Engineer: What is the target?

Analyst: An Imm61 family immunity protein from Microbacterium, possibly just one domain of it. The site combines loops, strands and helices, with clustered glutamates, several arginines and some nonpolar patches.

Engineer: Here is the target sequence: MVDGARRVEEALAKLPVVRGMDVAFTEEFLSLAARAGYTPNREGAHSLSLANTGGEIRYTVSPYQGGYLLSSAERAEEPEGLMWAAELRYVEVMLARLLAVALRSREGMEPVRLPIGWEEAADQFEAIDFGDGWTGLARGGSPLALKVADRNPLHPVIQLSYLLVGAFDEVLVSLSSGDGAPLLIPYIRPPRR

And the starting 63-residue minibinder: MERSDRRIMRAILAYAFQDKEPTKEELVEFMLEIMPGMEREKAEKEVEENWPEILEIWKEIRR

The predicted pose of the binder on its target:
Amino acid sequence: MVDGARRVEEALAKLPVVRGMDVAFTEEFLSLAARAGYTPNREGAHSLSLANTGGEIRYTVSPYQGGYLLSSAERAEEPEGLMWAAELRYVEVMLARLLAVALRSREGMEPVRLPIGWEEAADQFEAIDFGDGWTGLARGGSPLALKVADRNPLHPVIQLSYLLVGAFDEVLVSLSSGDGAPLLIPYIRPPRR
Amino acid sequence: MERSDRRIMRAILAYAFQDKEPTKEELVEFMLEIMPGMEREKAEKEVEENWPEILEIWKEIRR
Repeated sequence: MVDGARRVEEALAKLPVVRGMDVAFTEEFLSLAARAGYTPNREGAHSLSLANTGGEIRYTVSPYQGGYLLSSAERAEEPEGLMWAAELRYVEVMLARLLAVALRSREGMEPVRLPIGWEEAADQFEAIDFGDGWTGLARGGSPLALKVADRNPLHPVIQLSYLLVGAFDEVLVSLSSGDGAPLLIPYIRPPRR
Repeated sequence: MERSDRRIMRAILAYAFQDKEPTKEELVEFMLEIMPGMEREKAEKEVEENWPEILEIWKEIRR
């Protein structure tokens, strides 16, 4: 019991800047990231990054305009914005989707293949084209406080709509379970034709 | 391969081929499926000219 409190303090001391940072990932997300082979690192005072084992891919989350900016870089390239969101949890869901590709490959699981077409958003959402290459979602006519860089014809915001229907914990479990339960069972190894 | 093209190729490979290595023909067919205005000859040229880099990207997404 006494050693339990001390072990928590020792773990926090390994990451002493976590308490003062504007960005902190949940433990559930960090567990998923570790399974995917992504290691968190501090990026200055206010940002966190995740890089895969080989360092070929790096994601960075920074405070930006009253929310969080998710960026990516390959190797030594300059970061490119992928997503802005007012809530960090939206960014964690997007990252979990991205990291799940590696996680599922490493663990021998079947791929998750969500719909990608612009007109295929989950029933609860309407896709928004902001112009200039950014996209979003509305629920019941109310826009969510997020913007996602488009990758036409593979629309990441459409894929995100199938994840945002579930509770955060359910989403992470579904992305990291072999059969996609509870949320993603229909999307495991769907026909490519 | 240009940066924007590389981003799209990574998305394609992660989406359609994360479970097995594509052949050139499989990748071309998928590209034509999702980009119906693309000419087959153009897709074949892009895949052929960039094949070593395409395979490198495929390995990276599985790592």

Analyst: Every structure and binding effect we discuss is computed, not measured.

Engineer: Does changing binder Ala11 to Asp do anything to binding?

Analyst: Yes, it is predicted to strengthen it, so this mutant becomes the parent sequence. Both side chains, in the first helix, only graze target Leu154. Binder Arg62 gains a hydrogen bond to target Ser105, while binder Arg7 stops resting on target Glu74. These shifts don't clearly explain the gain.

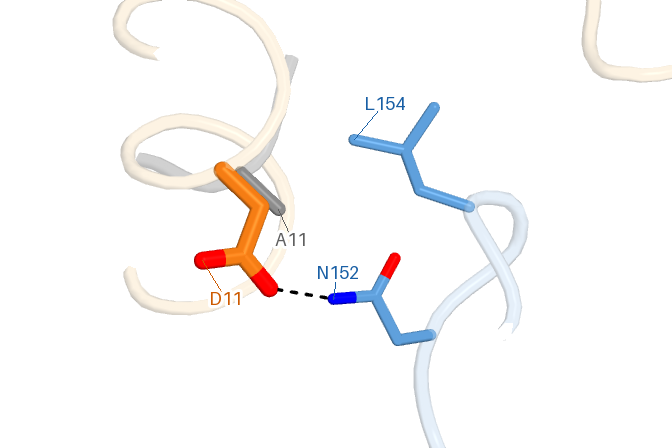
Ala11 to Asp near target Asn152 and Leu154, with the old side chain gray, the new one orange and target residues blue. The close-ups each come from a single predicted structure, whose polar contacts are dashed; the text goes by what most predictions agree on, which may be fewer bonds.

Engineer: Is Ala14 to Phe with Glu33 to Phe worth synthesizing for tighter binding?

Analyst: No, it is predicted to bind worse. In the first helix, Phe14 keeps alanine's contact with target Val101 and also reaches Leu98. In the second, Phe33 loses glutamate's salt bridge to target Arg192. Added nonpolar contact doesn't guarantee a gain, though either mutation could be responsible.

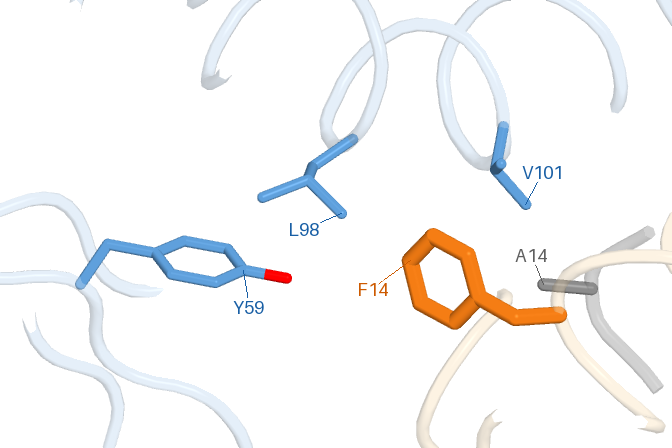
Ala14 to Phe, with target Tyr59, Leu98 and Val101.

Engineer: True or false: Arg3 to Gln makes a weaker binder.

Analyst: False; predicted binding barely shifts. Arg3, early in the first helix, forms salt bridges with target Glu77 and Glu80. Glutamine gives those up but still lies against Glu77 and hydrogen-bonds to the Glu78 backbone, suggesting the charge is dispensable.

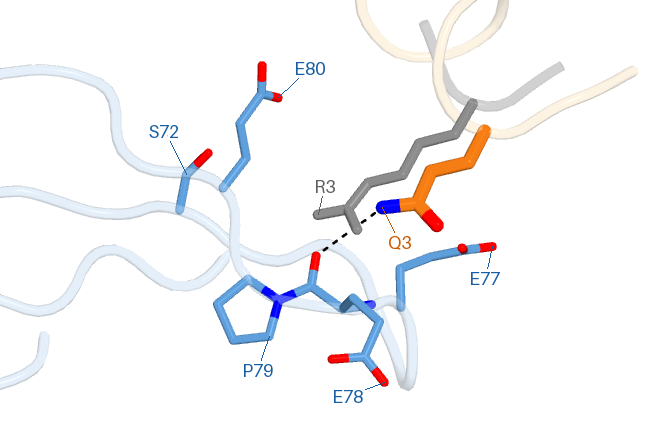
Arg3 to Gln, with target Glu77, Glu78 and Glu80.

Engineer: Would Asp11 to Ile with Gln18 to Phe compromise the hold?

Analyst: Yes, the predicted hold is far weaker. In the parent sequence, Asp11 grazes target Leu154, and Gln18, in the loop after the first helix, rests on target Val101 and Pro111. Both become hydrophobic, but the mutant can't be placed reliably, so its contacts offer no explanation.

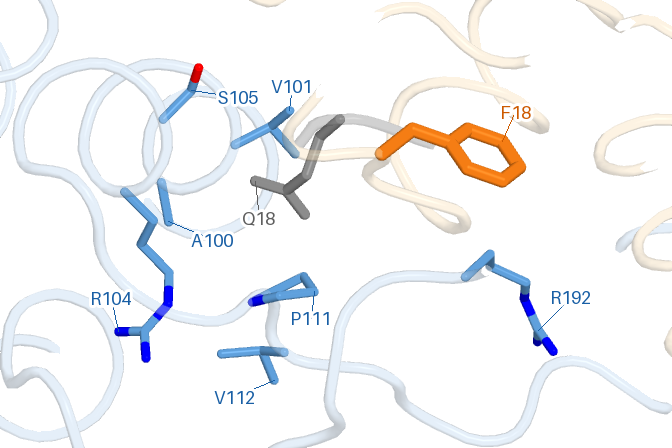
Gln18 to Phe, with target Val101, Ser105 and Pro111.

Engineer: I'm tempted to drop Arg3 to Tyr. Would I miss a better binder?

Analyst: No, it is expected to bind about the same. Tyrosine stays against target Glu77 but loses both the salt bridges and the hydrogen bond to the Glu78 backbone. Together with glutamine, that suggests a tolerant position.

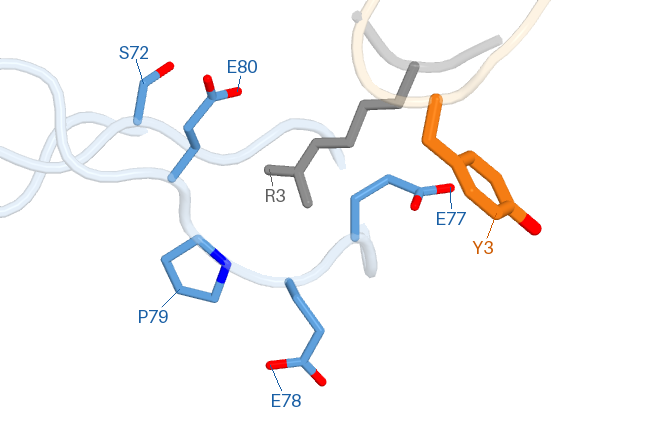
Arg3 to Tyr, with target Glu77, Glu78 and Glu80.

Engineer: Does Ala16 to Met with binder Glu56 to Asp do anything?

Analyst: Not really; the prediction is neutral. At the end of the first helix, Met16 keeps the backbone hydrogen bond to target Arg113 and adds packing against Arg113 and Arg192. In the third helix, Asp56 loses a marginal contact with target Arg75. The parent sequence stays.

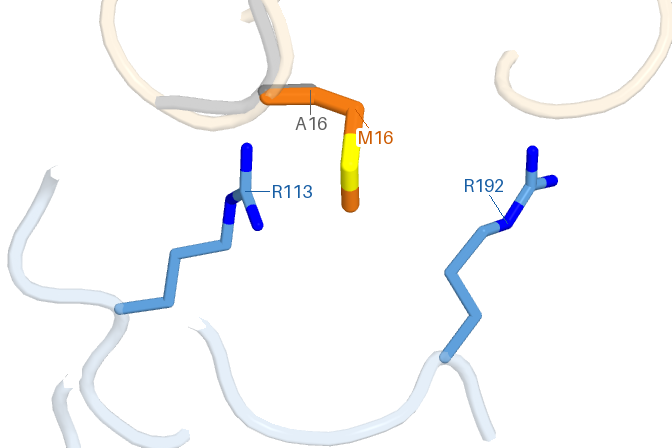
Ala16 to Met, with target Arg113 and Arg192.

Engineer: Is Ala14 to Leu with Glu33 to Ser worth making?

Analyst: No, its predicted binding is far worse. Leu14 touches target Val101, as alanine does, and Ser33 loses the bridge to target Arg192. Binder Arg10 also leaves target Ile57, and binder Arg62 loses its hydrogen bond to target Ser105. A bigger residue at 14 may nudge the helix out of place, but neither mutant separates that from the change at 33.

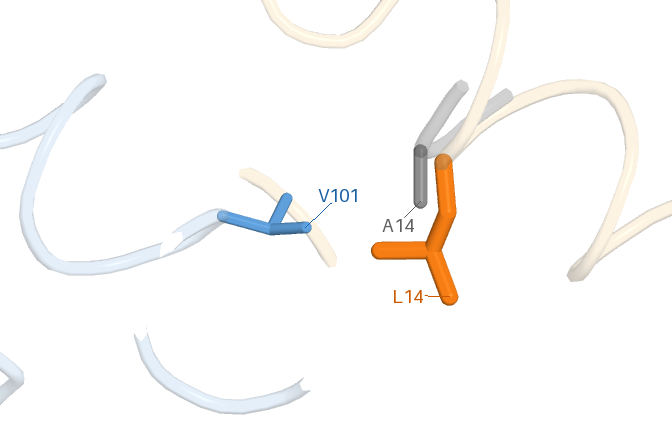
Ala14 to Leu, with target Val101.

Engineer: True or false: Arg7 to Met with Gln18 to Arg weakens binding.

Analyst: True, and by a large predicted margin. The mutations remove the first helix's salt bridge from Arg7 to target Glu80 and put a long, positive side chain where Gln18 meets target Val101 and Pro111. Either could hurt, and no dependable bound arrangement emerges to distinguish them.

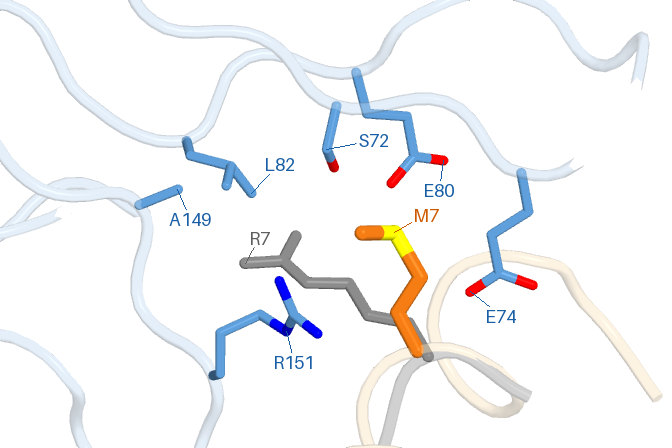
Arg7 to Met, with target Glu74, Glu80 and Arg151.

Engineer: Would Glu29 to Asp with Ile34 to Val compromise the hold?

Analyst: Unlikely; the modelled hold tightens, and both enter the parent sequence. They sit in the second helix, where neither residue at 29 makes lasting target contact. Val34 keeps target Pro153 and Leu154 but gives up Ile116, while binder Phe30 now reaches Leu154. The smaller valine may let the helix settle better, though Asp29 could also contribute.

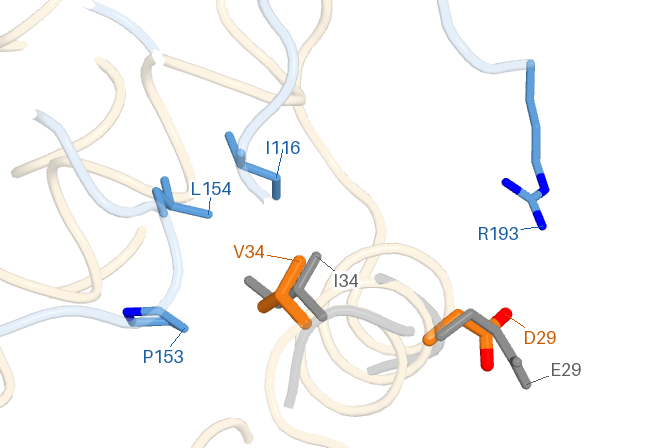
Ile34 to Val and Glu29 to Asp, with target Ile116, Pro153, Leu154 and Arg193.

Engineer: Would dropping Gln18 to Ser with binder Ile57 to Tyr mean missing a better binder?

Analyst: Yes, keep it; predicted binding improves, and both are carried forward. Ser18 only brushes target Val101, Ser105 and Pro111, whereas glutamine sits against Val101 and Pro111. In the third helix, Tyr57 turns a glancing contact with target Arg75 into real packing. Aromatic rings suit arginine's flat, charged end, but the credit belongs to the pair.

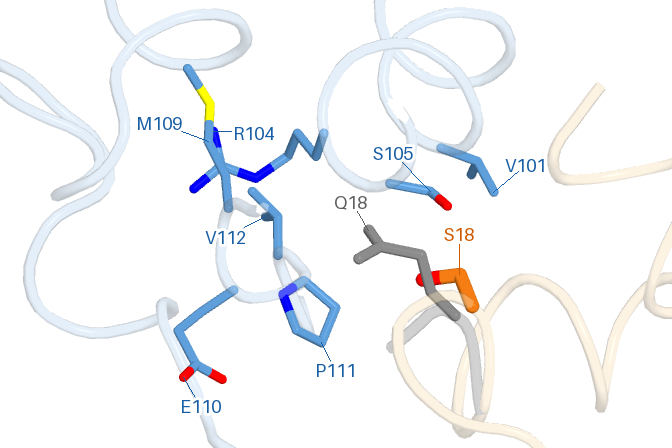
Gln18 to Ser, with target Val101, Ser105 and Pro111.

Engineer: Does Arg10 to Phe do anything to binding?

Analyst: Yes, it weakens it in the prediction. Arg10, midway along the first helix, lies against target Glu74, although close to the similarly charged Arg75. Phenylalanine touches target Ile57 instead. A positive side chain by Glu74 seems to be worth more than that nonpolar contact.

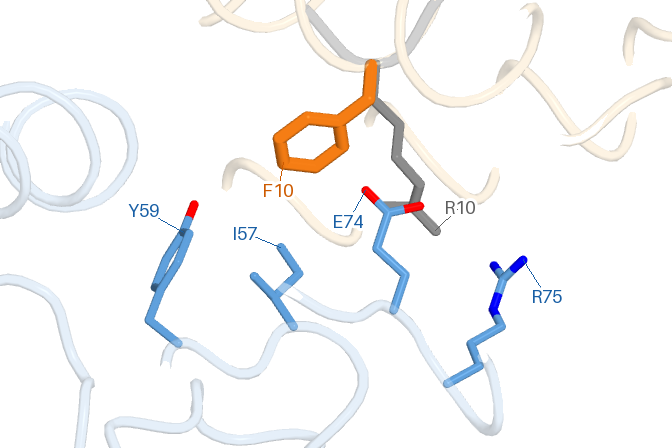
Arg10 to Phe, with target Ile57, Glu74 and Arg75.

Engineer: Is Phe30 to Pro worth synthesizing?

Analyst: No, it is expected to bind far worse. In the parent sequence, Phe30 rests against target Arg192. The mutant has no trustworthy placement, but proline removes the ring and a backbone hydrogen-bond donor, so it plausibly disrupts the second helix.

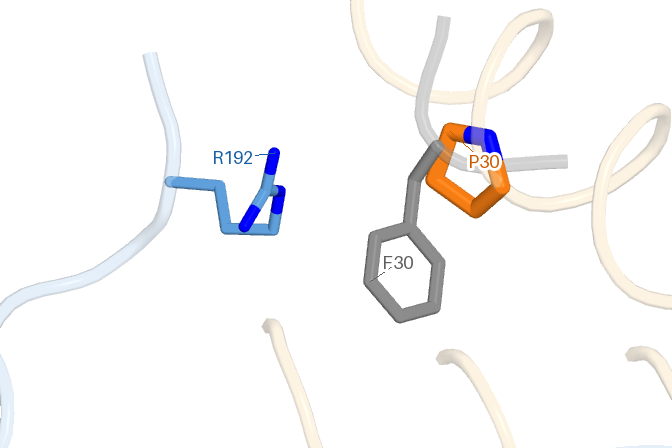
Phe30 to Pro, laid onto the parent sequence's pose, with target Arg192.

Engineer: True or false: Ser18 to Gln with Glu60 to Asn makes a weaker binder.

Analyst: True, much weaker as modelled. Gln18 regains its packing on target Val101 and Pro111. In the third helix, Asn60 still touches target Glu56 but loses the salt bridge to Arg75 and the backbone hydrogen bond to Asn52. Binder Tyr57 also comes off Arg75. Earlier parent sequences tolerate Gln18, so I suspect the loss around Arg75, though this pair can't prove it.

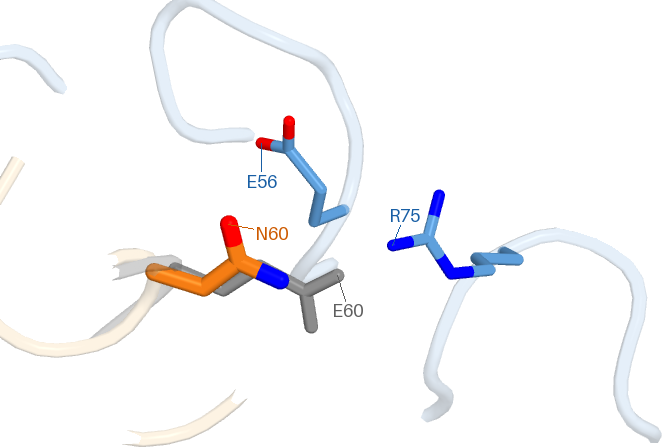
Glu60 to Asn, with target Glu56 and Arg75.

Engineer: Would Tyr15 to Glu compromise the hold?

Analyst: Yes, the computed hold weakens. From the first helix, Tyr15 nestles among target Arg113, Ile116, Leu154 and Gln159 and hydrogen-bonds to the Leu114 backbone. Glutamate manages only a hydrogen bond to Gln159. This partly nonpolar niche apparently suits a ring with a polar tip.

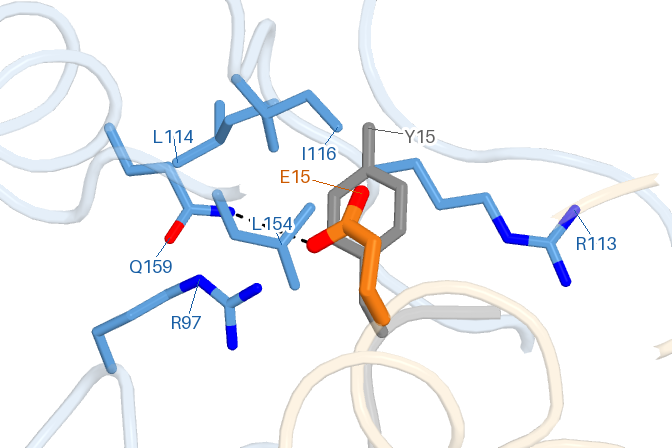
Tyr15 to Glu, with target Arg113, Leu114, Ile116, Leu154 and Gln159.

Engineer: If I drop Glu33 to Asp, do I miss a better binder?

Analyst: No, predicted binding is about the same, so the parent sequence stays. The shorter aspartate loses the bridge to target Arg192, while binder Asp19 gains one to target Arg189. Either that compensates or the original bridge matters little, so its loss alone may not explain the earlier declines with Phe33 and Ser33.

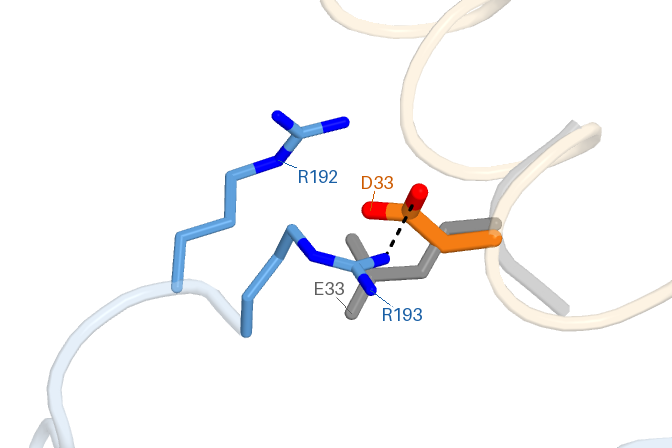
Glu33 to Asp, with target Arg192 and Arg193.

Engineer: Which design comes out best?

Analyst: The one carrying Ala11 to Asp, Gln18 to Ser, Glu29 to Asp, Ile34 to Val and Ile57 to Tyr. It has a confidently modelled interface and far better predicted binding than the start.

Its sequence is: MERSDRRIMRDILAYAFSDKEPTKEELVDFMLEVMPGMEREKAEKEVEENWPEILEYWKEIRR

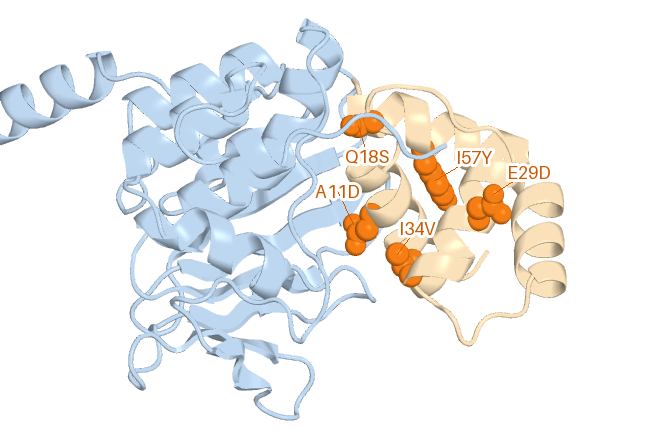
The final complex, with the target pale blue, the binder pale orange and side chains that differ from the start as orange spheres.

Engineer: So what does this target want from a binder?

Analyst: The predictions favor a first helix with matched charges: Arg7 at target Glu80, Arg10 by target Glu74, and Asp11, which in the final complex bridges to target Arg151 and hydrogen-bonds to Asn152. They favor aromatic Tyr15 in the niche by target Ile116 and Leu154. The second helix offers hydrophobic Phe30 to target Arg192 and compact Val34 to target Pro153 and Leu154. The third meets target Arg75 with aromatic Tyr57 and acidic Glu60. Position 3 is tolerant, and 33 accepts either acid.

They argue against phenylalanine at 10, glutamate at 15 and proline at 30. Keeping 14 and 18 small also looks safer, but that advice, like the case for Arg7, Val34, Tyr57 and Glu60, rests on paired mutations.